# A nanobody against a Rikenellaceae receiver domain

The surface this nanobody covers has two parts: a helical face, where nonpolar and aromatic side chains lie among charged ones, and an adjoining stretch of strands with exposed backbone. It belongs to the Cyclic-phosphate processing Receiver domain-containing protein from Rikenellaceae.

Target sequence: MKTYKVLLDDYRNPEDVYYLTHDEVYLEQGWLVVRSFEELTANISGYYHRGAFPYLVSFDSAISTMHLSRDSGSVETFVEKTAVDCACWLAEYVAKYALELPEVRVHSSDDEAAKSILKVFDAFKEKK

Starting nanobody: QVQLVESGGGLVQPGGSLRLSCVDSRSLLSKSRTNWYRQAPGKERELVAALSLFGIEIYADSVKGRFTISRDNAKNTVYLQMRDLKPEDTAVYYCNLFNYLSDELGPWGQGTQVTVSS

A model of the two together, with the target as the first chain:
């Protein structure tokens, strides 16, 4: 299976993240940049159906989007989705298709959201 | 079909506490993001708290430090423990499930009324 790296960030590119982190991985080629939960899910699932899956996903902890979701009634409700929801989606996708979990990083400063993202993947690994 | 029943609402004075319960007869709470929403008269339904599939807690800024979401899988119940209640917390409270892969909310229940009045 062909492989690549994903940067989830609502405004930065990999070179901007290098400036912030000084981690040389962000200077490498092969980054796909996604700006939202919807871009993440559409691109990763789309590339998987074309025979590619990421080996590294780097999360910004400050992702937050509002999206229309249809409930079972006629009332539509916006669902706020965060970087934690992105992490949960990835874990569920990996489990559904029996894939290898990508290496996960958080390229934001150490805060509660960053810790929450990492805990998703720690909990996922323990369920295996 | 998921069937969720909210309970535990009531009338309470400012500064008081209530614990809301959301019971799922089909044991699907541990397989979904579980949300508590609230809706005050004349306002849109808003997210108050969520518990991710992997146990990560998410709170609206207006309730952080006052509300705690938790789950008891043995009882198929999610709780919303509310402390230091304020008049602006007055609303009907609903629990609901969100499926990550289908990007869908499940059905709404009748909700439970919380009234904070001096």
């Amino acid at each position: 299976m062909k492989t690549y790296k994903v940067l989830l960030d609502d405004y930065r590119n990999p070179e901007d993240v290098y400036y912030l982190t000084h981690d040389e991985v962000y200077l490498e080629q092969g980054w796909l940049v996604v700006r939202s939960f919807e871009e993440l899910t559409a691109n990763i699932s789309g590339y998987y159906h074309r025979g590619a899956f990421p080996y590294l996903v780097s999360f910004d902890s400050a992702i937050s989007t509002m999206h229309l979701s249809r409930d079972s009634g006629s009332v539509e409700t916006f669902v706020e989705k965060t970087a934690v929801d992105c992490a949960c989606w990835l874990a569920e996708y990996v489990a559904k298709y029996a894939l290898e979990l990508p290496e996960v990083r958080v390229h934001s400063s150490d805060d509660e959201a960053a810790k929450s993202i990492l805990k998703v993947f720690d909990a996922f690994k323990e369920k295996k | 079909q998921v069937q969720l029943v909210e309970s535990g609402g009531g009338l309470v004075q400012p500064g008081g506490s209530l614990r809301l319960s959301c019971v799922d007869s089909r044991s699907l709470l541990s397989k979904s993001r579980t949300n508590w929403y609230r809706q005050a008269p004349g306002k849109e339904r808003e997210l108050v708290a969520a518990l991710s599939l992997f146990g990560i807690e998410i709170y609206a800024d207006s309730v952080k430090g006052r509300f705690t979401i938790s789950r008891d899988n043995a009882k198929n119940t999610v709780y919303l423990q509310m402390r230091d209640l304020k008049p602006e917390d007055t609303a009907v409270y609903y629990c609901n499930l969100f499926n990550y892969l289908s990007d869908e909310l499940g059905p709404w229940g009748q909700g439970t009324q919380v009234t904070v009045s001096s």

All structures and binding changes described here are computational predictions, not experimental observations. Numbering is sequential along each chain, rather than by an antibody scheme. Every edit is made to the binder, and each variant is compared with the template, the best design so far.

## 1. F54G/F98L/L101V

What happens when F54 in CDR2 and F98 and L101 in CDR3 all shrink?

Result: Predicted binding is far weaker, and the template stays. In the template, F54 lies against the target's C88, A91, V120, A123, F124 and K127, F98 against V79 and K81, and L101 against W89, E92, Y93 and K96. The variant cannot be placed reliably. Lost nonpolar contact is a likely cause, though no single edit can be blamed.

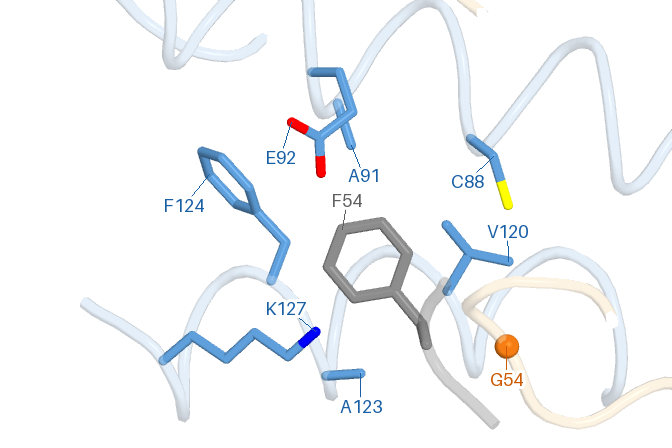
F54G, with the old side chain in gray, the new residue in orange and target residues, including C88, V120 and F124, in blue. Only one of the repeated predictions is pictured each time, with dashes for its possible hydrogen bonds; the discussion ignores those that don't recur across predictions.

## 2. I56V/I58L/E104R

How do two conservative CDR2 edits fare alongside a charge reversal in CDR3?

Result: This is a better predicted binder and becomes the template. Where E104 only grazes the target's R70, R104 hydrogen-bonds to the backbone of D71. V56 keeps the target's V84 and S116 but loses K119, and L58 brushes T82. The new bond and the removal of an acid near D71 may help, but neither is tested alone.

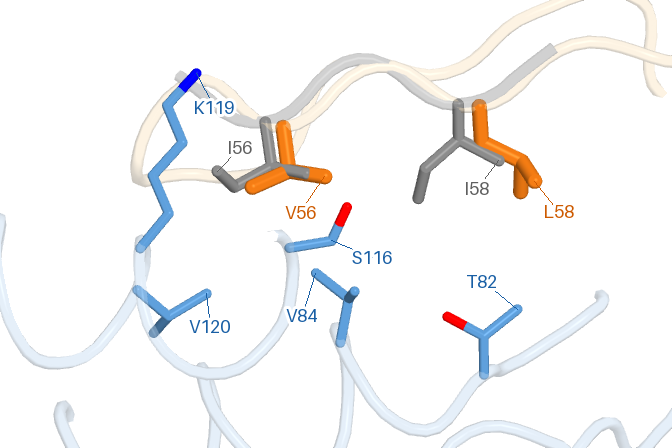
I56V and I58L with target residues T82, V84, S116, K119 and V120.

## 3. L53E/Y100F/R104E

What if CDR2 and CDR3 each gain an acid while Y100 loses its hydroxyl?

Result: Predicted binding is much weaker, so the edits are dropped. No dependable binding arrangement emerges. F100 cannot make the hydrogen bond from Y100 to the target's D85, E104 removes the arginine that bonds to D71, and E53 replaces a leucine resting on the acidic E92. Any of these could contribute.

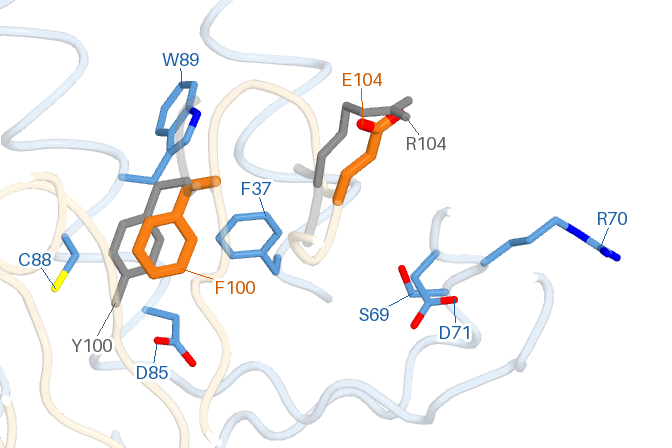
Y100F and R104E with target residues including R70, D71, D85 and W89.

## 4. L53Y/D103R/G106F

What do bulkier side chains do at 53 in CDR2 and at 103 and 106 in CDR3?

Result: They give a poorer predicted binder, and the template stands. D103 forms a salt bridge with the target's K81 and a hydrogen bond with S69; R103 exchanges these for a hydrogen bond to T41, plausibly a bad trade. Y53 still meets the target's E92, F106 finds no lasting partner, and V56 loses contact with S116.

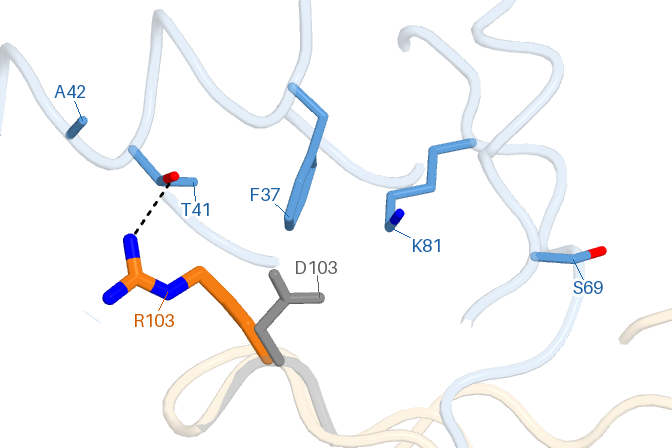
D103R with target residues F37, T41, A42, S69 and K81.

## 5. L58S/L105V/G106T

What comes of a serine in CDR2 and neighboring beta-branched residues in CDR3?

Result: Predicted binding is stronger, and this variant is the new template. V105 keeps a backbone hydrogen bond with the target's R70 and contact with D71, but gives up T77 and V79. S58 has no steady partner, and T106 only skims D71. The binder's Y37 also loses its bond to the target's F78 backbone, and Y100 loses F37. These contacts do not explain the gain.

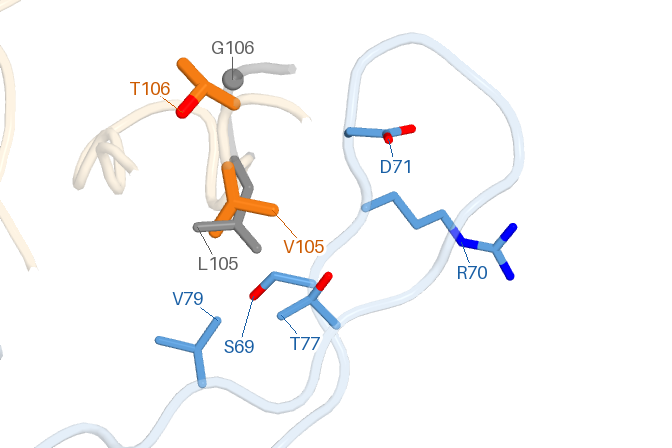
L105V and G106T with target residues S69, R70, D71, T77 and V79.

## 6. L101T/D103S/R104K

How does CDR3 respond to two small polar residues and a lysine for arginine?

Result: The variant is a far poorer predicted binder and is set aside. T101 loses the target's W89 and Y93, S103 loses the bonds to K81 and S69, and K104 lacks arginine's hold on R70 and D71. The binder's V105 also loses its backbone bond to R70. The loop seems to loosen, despite a new salt bridge from binder K31 to target E92.

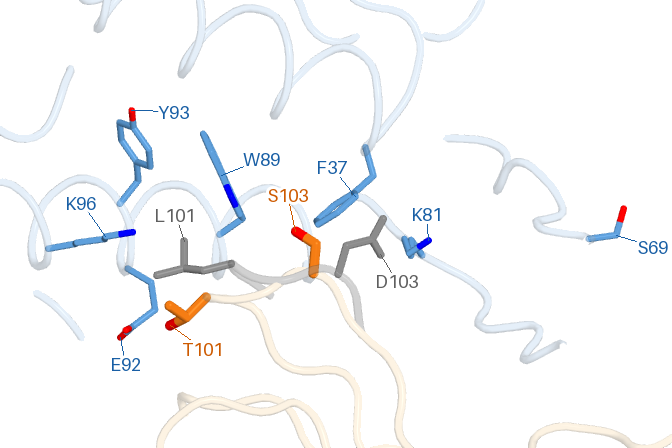
L101T and D103S with target residues including S69, K81, W89 and Y93.

## 7. Y100R/R104F/P107R

What if CDR3 carries arginines at 100 and 107 and a phenylalanine at 104?

Result: Predicted binding is far weaker, leaving the template in place. The variant's position on the target is uncertain. Arginine could in principle pair with the target's D85 or D71, but R100 lacks the ring that Y100 lays on C88 and W89, and the F104 side chain cannot hydrogen-bond to D71. Complementary charge alone appears insufficient.

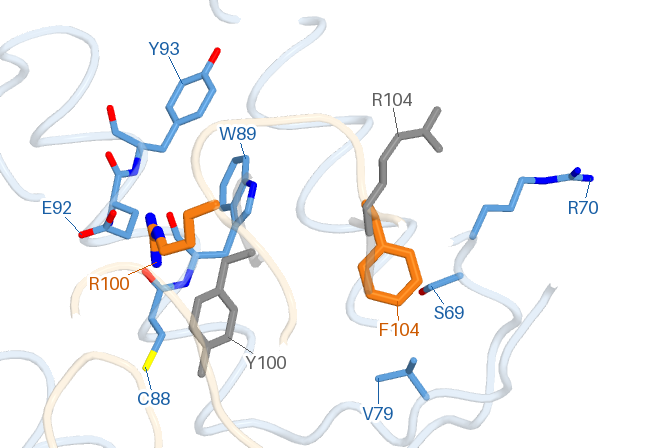
Y100R and R104F, laid onto the template's pose, with target residues including R70, C88 and W89.

## 8. L53E/D103N/P107E

What follows from adding acids at 53 in CDR2 and 107 in CDR3 while neutralizing 103?

Result: Predicted binding is about the same, and the template is kept. N103 replaces the salt bridge with hydrogen bonds to the target's H67 and K81. E53 and E107 sit near the like charges of E92 and D71, but E107 also bonds to the target's S72 and G73 backbone, so gains and costs may cancel. L53E is tolerated here and E104 is present in the starting design, which makes Y100F the main suspect in variant 3.

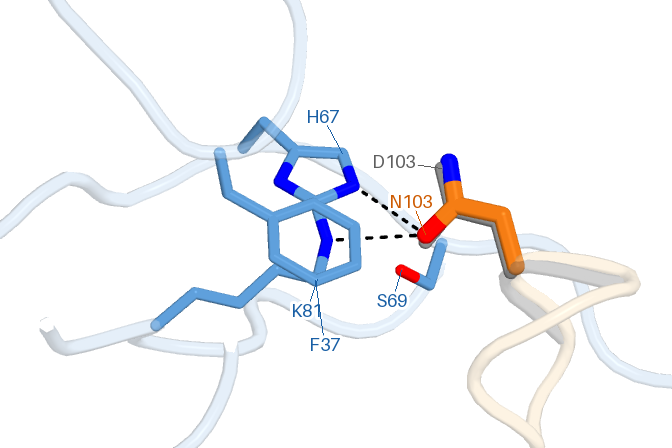
D103N with target residues F37, H67, S69 and K81.

## 9. R33H/F54G/P107S

What is the effect of histidine in CDR1, glycine in CDR2 and serine in CDR3?

Result: This much poorer predicted binder is not carried forward. It has no trustworthy placement. The edits remove R33, which pairs with the target's D85 and bonds to the E80 backbone, along with the ring at 54 and the proline against D71. Both variants carrying F54G fare badly, suggesting that the helical patch needs covering.

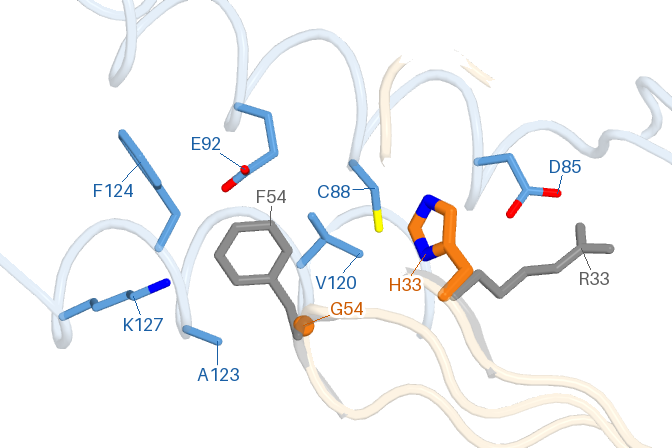
F54G and R33H, laid onto the template's pose, with target residues including D85, C88 and F124.

## 10. T34A/L53P/F54Y

How do an alanine in CDR1 and a proline and tyrosine in CDR2 perform?

Result: Predicted binding is stronger, and all three edits enter the template. Y54 covers the same nonpolar patch as F54, also reaches the target's K127 and E92, and hydrogen-bonds to E92. P53 touches the target only lightly, A34 has no steady contact, and Y100 regains the target's F37. Tyrosine plausibly suits a greasy patch with an acidic rim, though the other edits may help by shaping the loops.

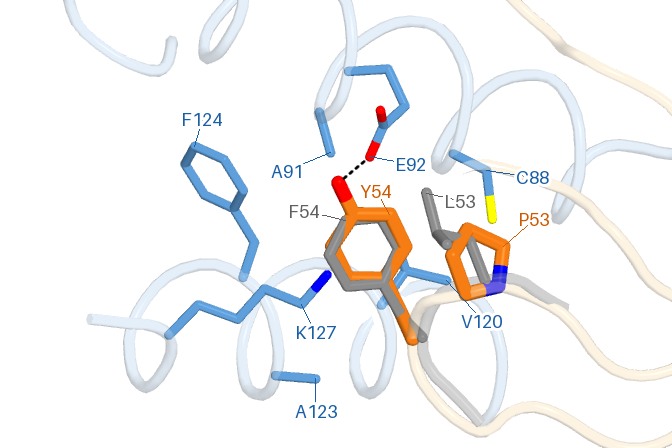
F54Y and L53P with target residues including C88, E92, F124 and K127.

## 11. V56N/F98S/V105F

What if 56 in CDR2 and 98 in CDR3 turn polar while 105 gains a ring?

Result: Predicted binding is much weaker; the template is unchanged. S98 loses the target's V79 and K81, and the binder's R33 loses its bond to the E80 backbone between them. N56 bonds to the target's S116 backbone but leaves K119, while F105 contacts S69 and D71 instead of T77. A looser grip on the strand is a likely cause.

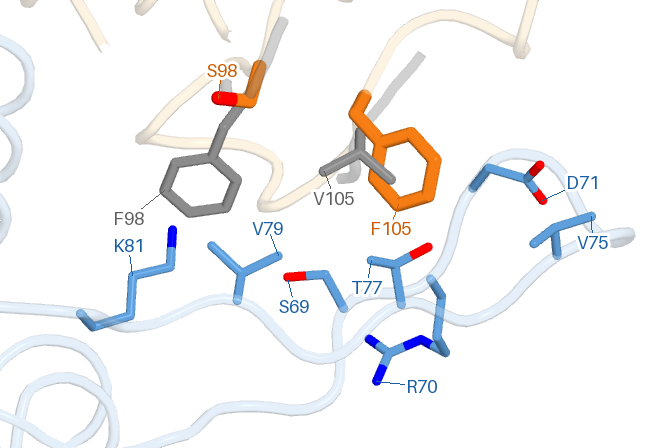
V105F and F98S with target residues including S69, D71, T77, V79 and K81.

## 12. K31R/R33T/F98L

What happens when a CDR1 arginine shifts from 33 to 31 and CDR3 takes leucine at 98?

Result: The variant is a poorer predicted binder and is discarded. R31 gains a salt bridge with the target's E92, but T33 reaches neither D85 nor E80, and L98 holds K81 without V79. The new charge pair apparently does not repay these losses.

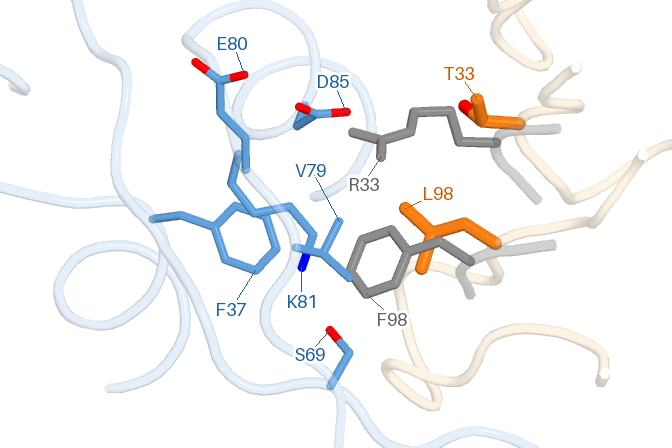
F98L and R33T with target residues including V79, E80, K81 and D85.

## 13. R33H/Y54K/R104Y

How do histidine in CDR1, lysine in CDR2 and tyrosine in CDR3 fare together?

Result: Predicted binding is far weaker, and the template remains. The complex cannot be modelled with confidence. K54 would bring a charge to the nonpolar patch, near the target's K127, and H33 is shorter than arginine and mostly neutral. R104 only grazes the target's R70 in this template. Since variant 12 loses R33 at less cost, the missing ring at 54 probably contributes.

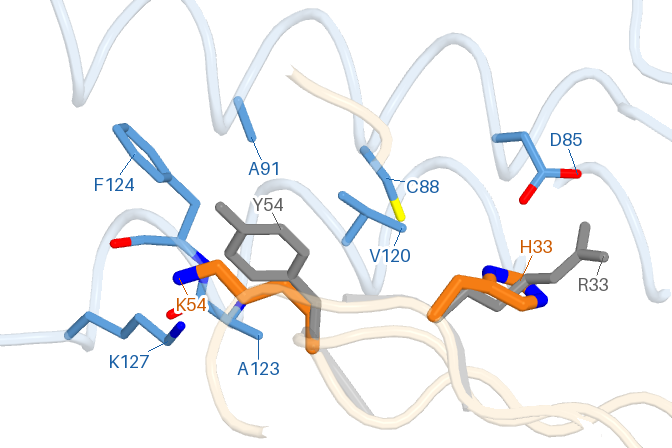
Y54K and R33H, laid onto the template's pose, with target residues including D85, V120 and K127.

## 14. G55S/V56Y/V105L

What does enlarging 55 and 56 in CDR2 and 105 in CDR3 do?

Result: It yields a poorer predicted binder, which is not kept. S55 loses the backbone hydrogen bond from G55 to the target's K119, and Y56 also loses K119. L105 adds the target's S69 and V79, and the binder's framework residues Y37 and W108 gain interactions with T77. The loss at K119 may outweigh these additions.

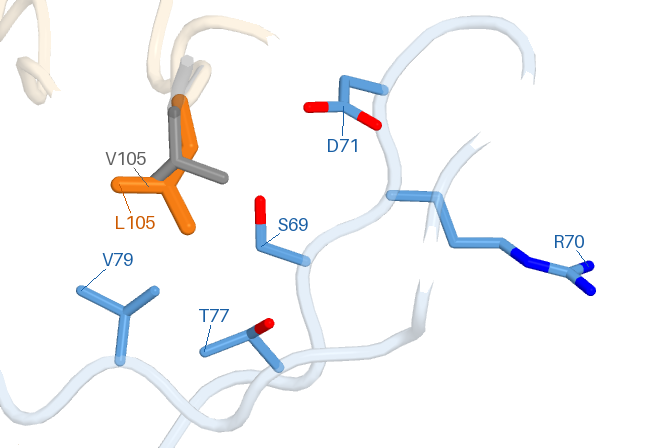
V105L with target residues S69, R70, D71, T77 and V79.

## 15. Y54F/F98Y/L101H

What if 54 in CDR2 loses its hydroxyl while CDR3 gains one at 98 and a histidine at 101?

Result: Predicted binding is weaker, so the template holds. F54 keeps the nonpolar patch but loses the target's K127 and the hydrogen bond to E92. Y98 has the same partners as F98, while H101 loses the target's W89 and Y93. The losses at either 54 or 101 could account for the decline.

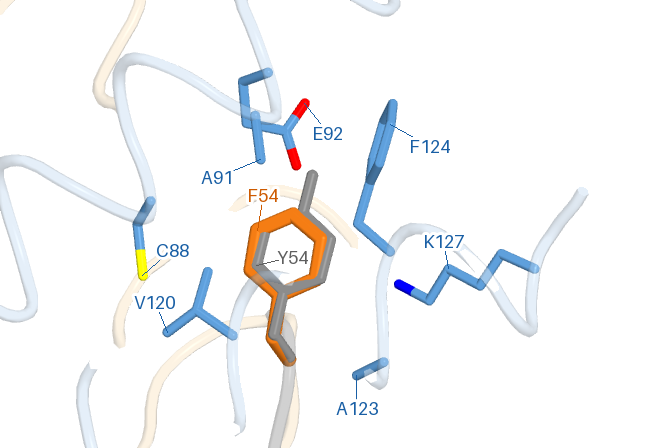
Y54F with target residues including C88, E92, F124 and K127.

## The overall best design

Variant 10 is the best design and a far better predicted binder than the starting nanobody. It carries T34A/L53P/F54Y/I56V/I58S/E104R/L105V/G106T, accumulated through variants 2, 5 and 10.

Final sequence: QVQLVESGGGLVQPGGSLRLSCVDSRSLLSKSRANWYRQAPGKERELVAALSPYGVESYADSVKGRFTISRDNAKNTVYLQMRDLKPEDTAVYYCNLFNYLSDRVTPWGQGTQVTVSS

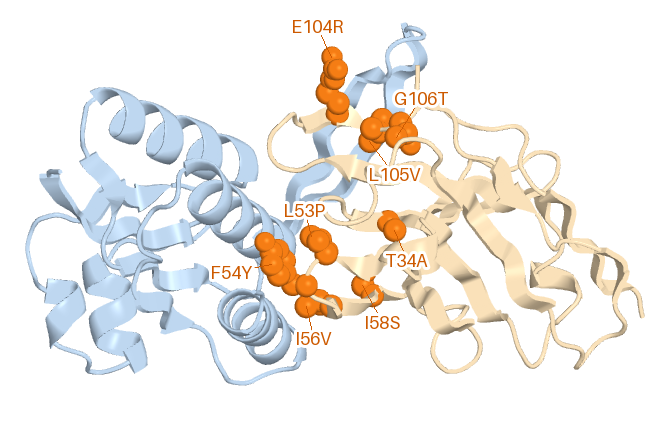
The final complex, with the target in pale blue, the binder in pale orange and side chains that differ from the start as orange spheres.

## What does this target want from a binder?

Because the edits come in groups, preferences at single positions are inferences. On the helical face, the predictions favor an aromatic ring at binder position 54, with tyrosine able both to cover the patch around the target's C88, V120 and F124 and to bond to E92. They also favor tyrosine at 100 and arginine at 33 for the target's D85, leucine at 101 for W89 and Y93, and glycine at 55 with a compact valine at 56 beside K119.

Along the strands, they favor a ring at binder position 98 over the target's V79 and K81, and aspartate, or perhaps asparagine, at 103 to engage K81. The binder's R104, V105 and T106 accompany predicted gains, though their roles are less clear.

The predictions argue against removing the ring at 54 or 100, placing small polar residues at 98 or 101, replacing R33, or making 103 positive. New contacts elsewhere do not appear to make up for losing these central ones.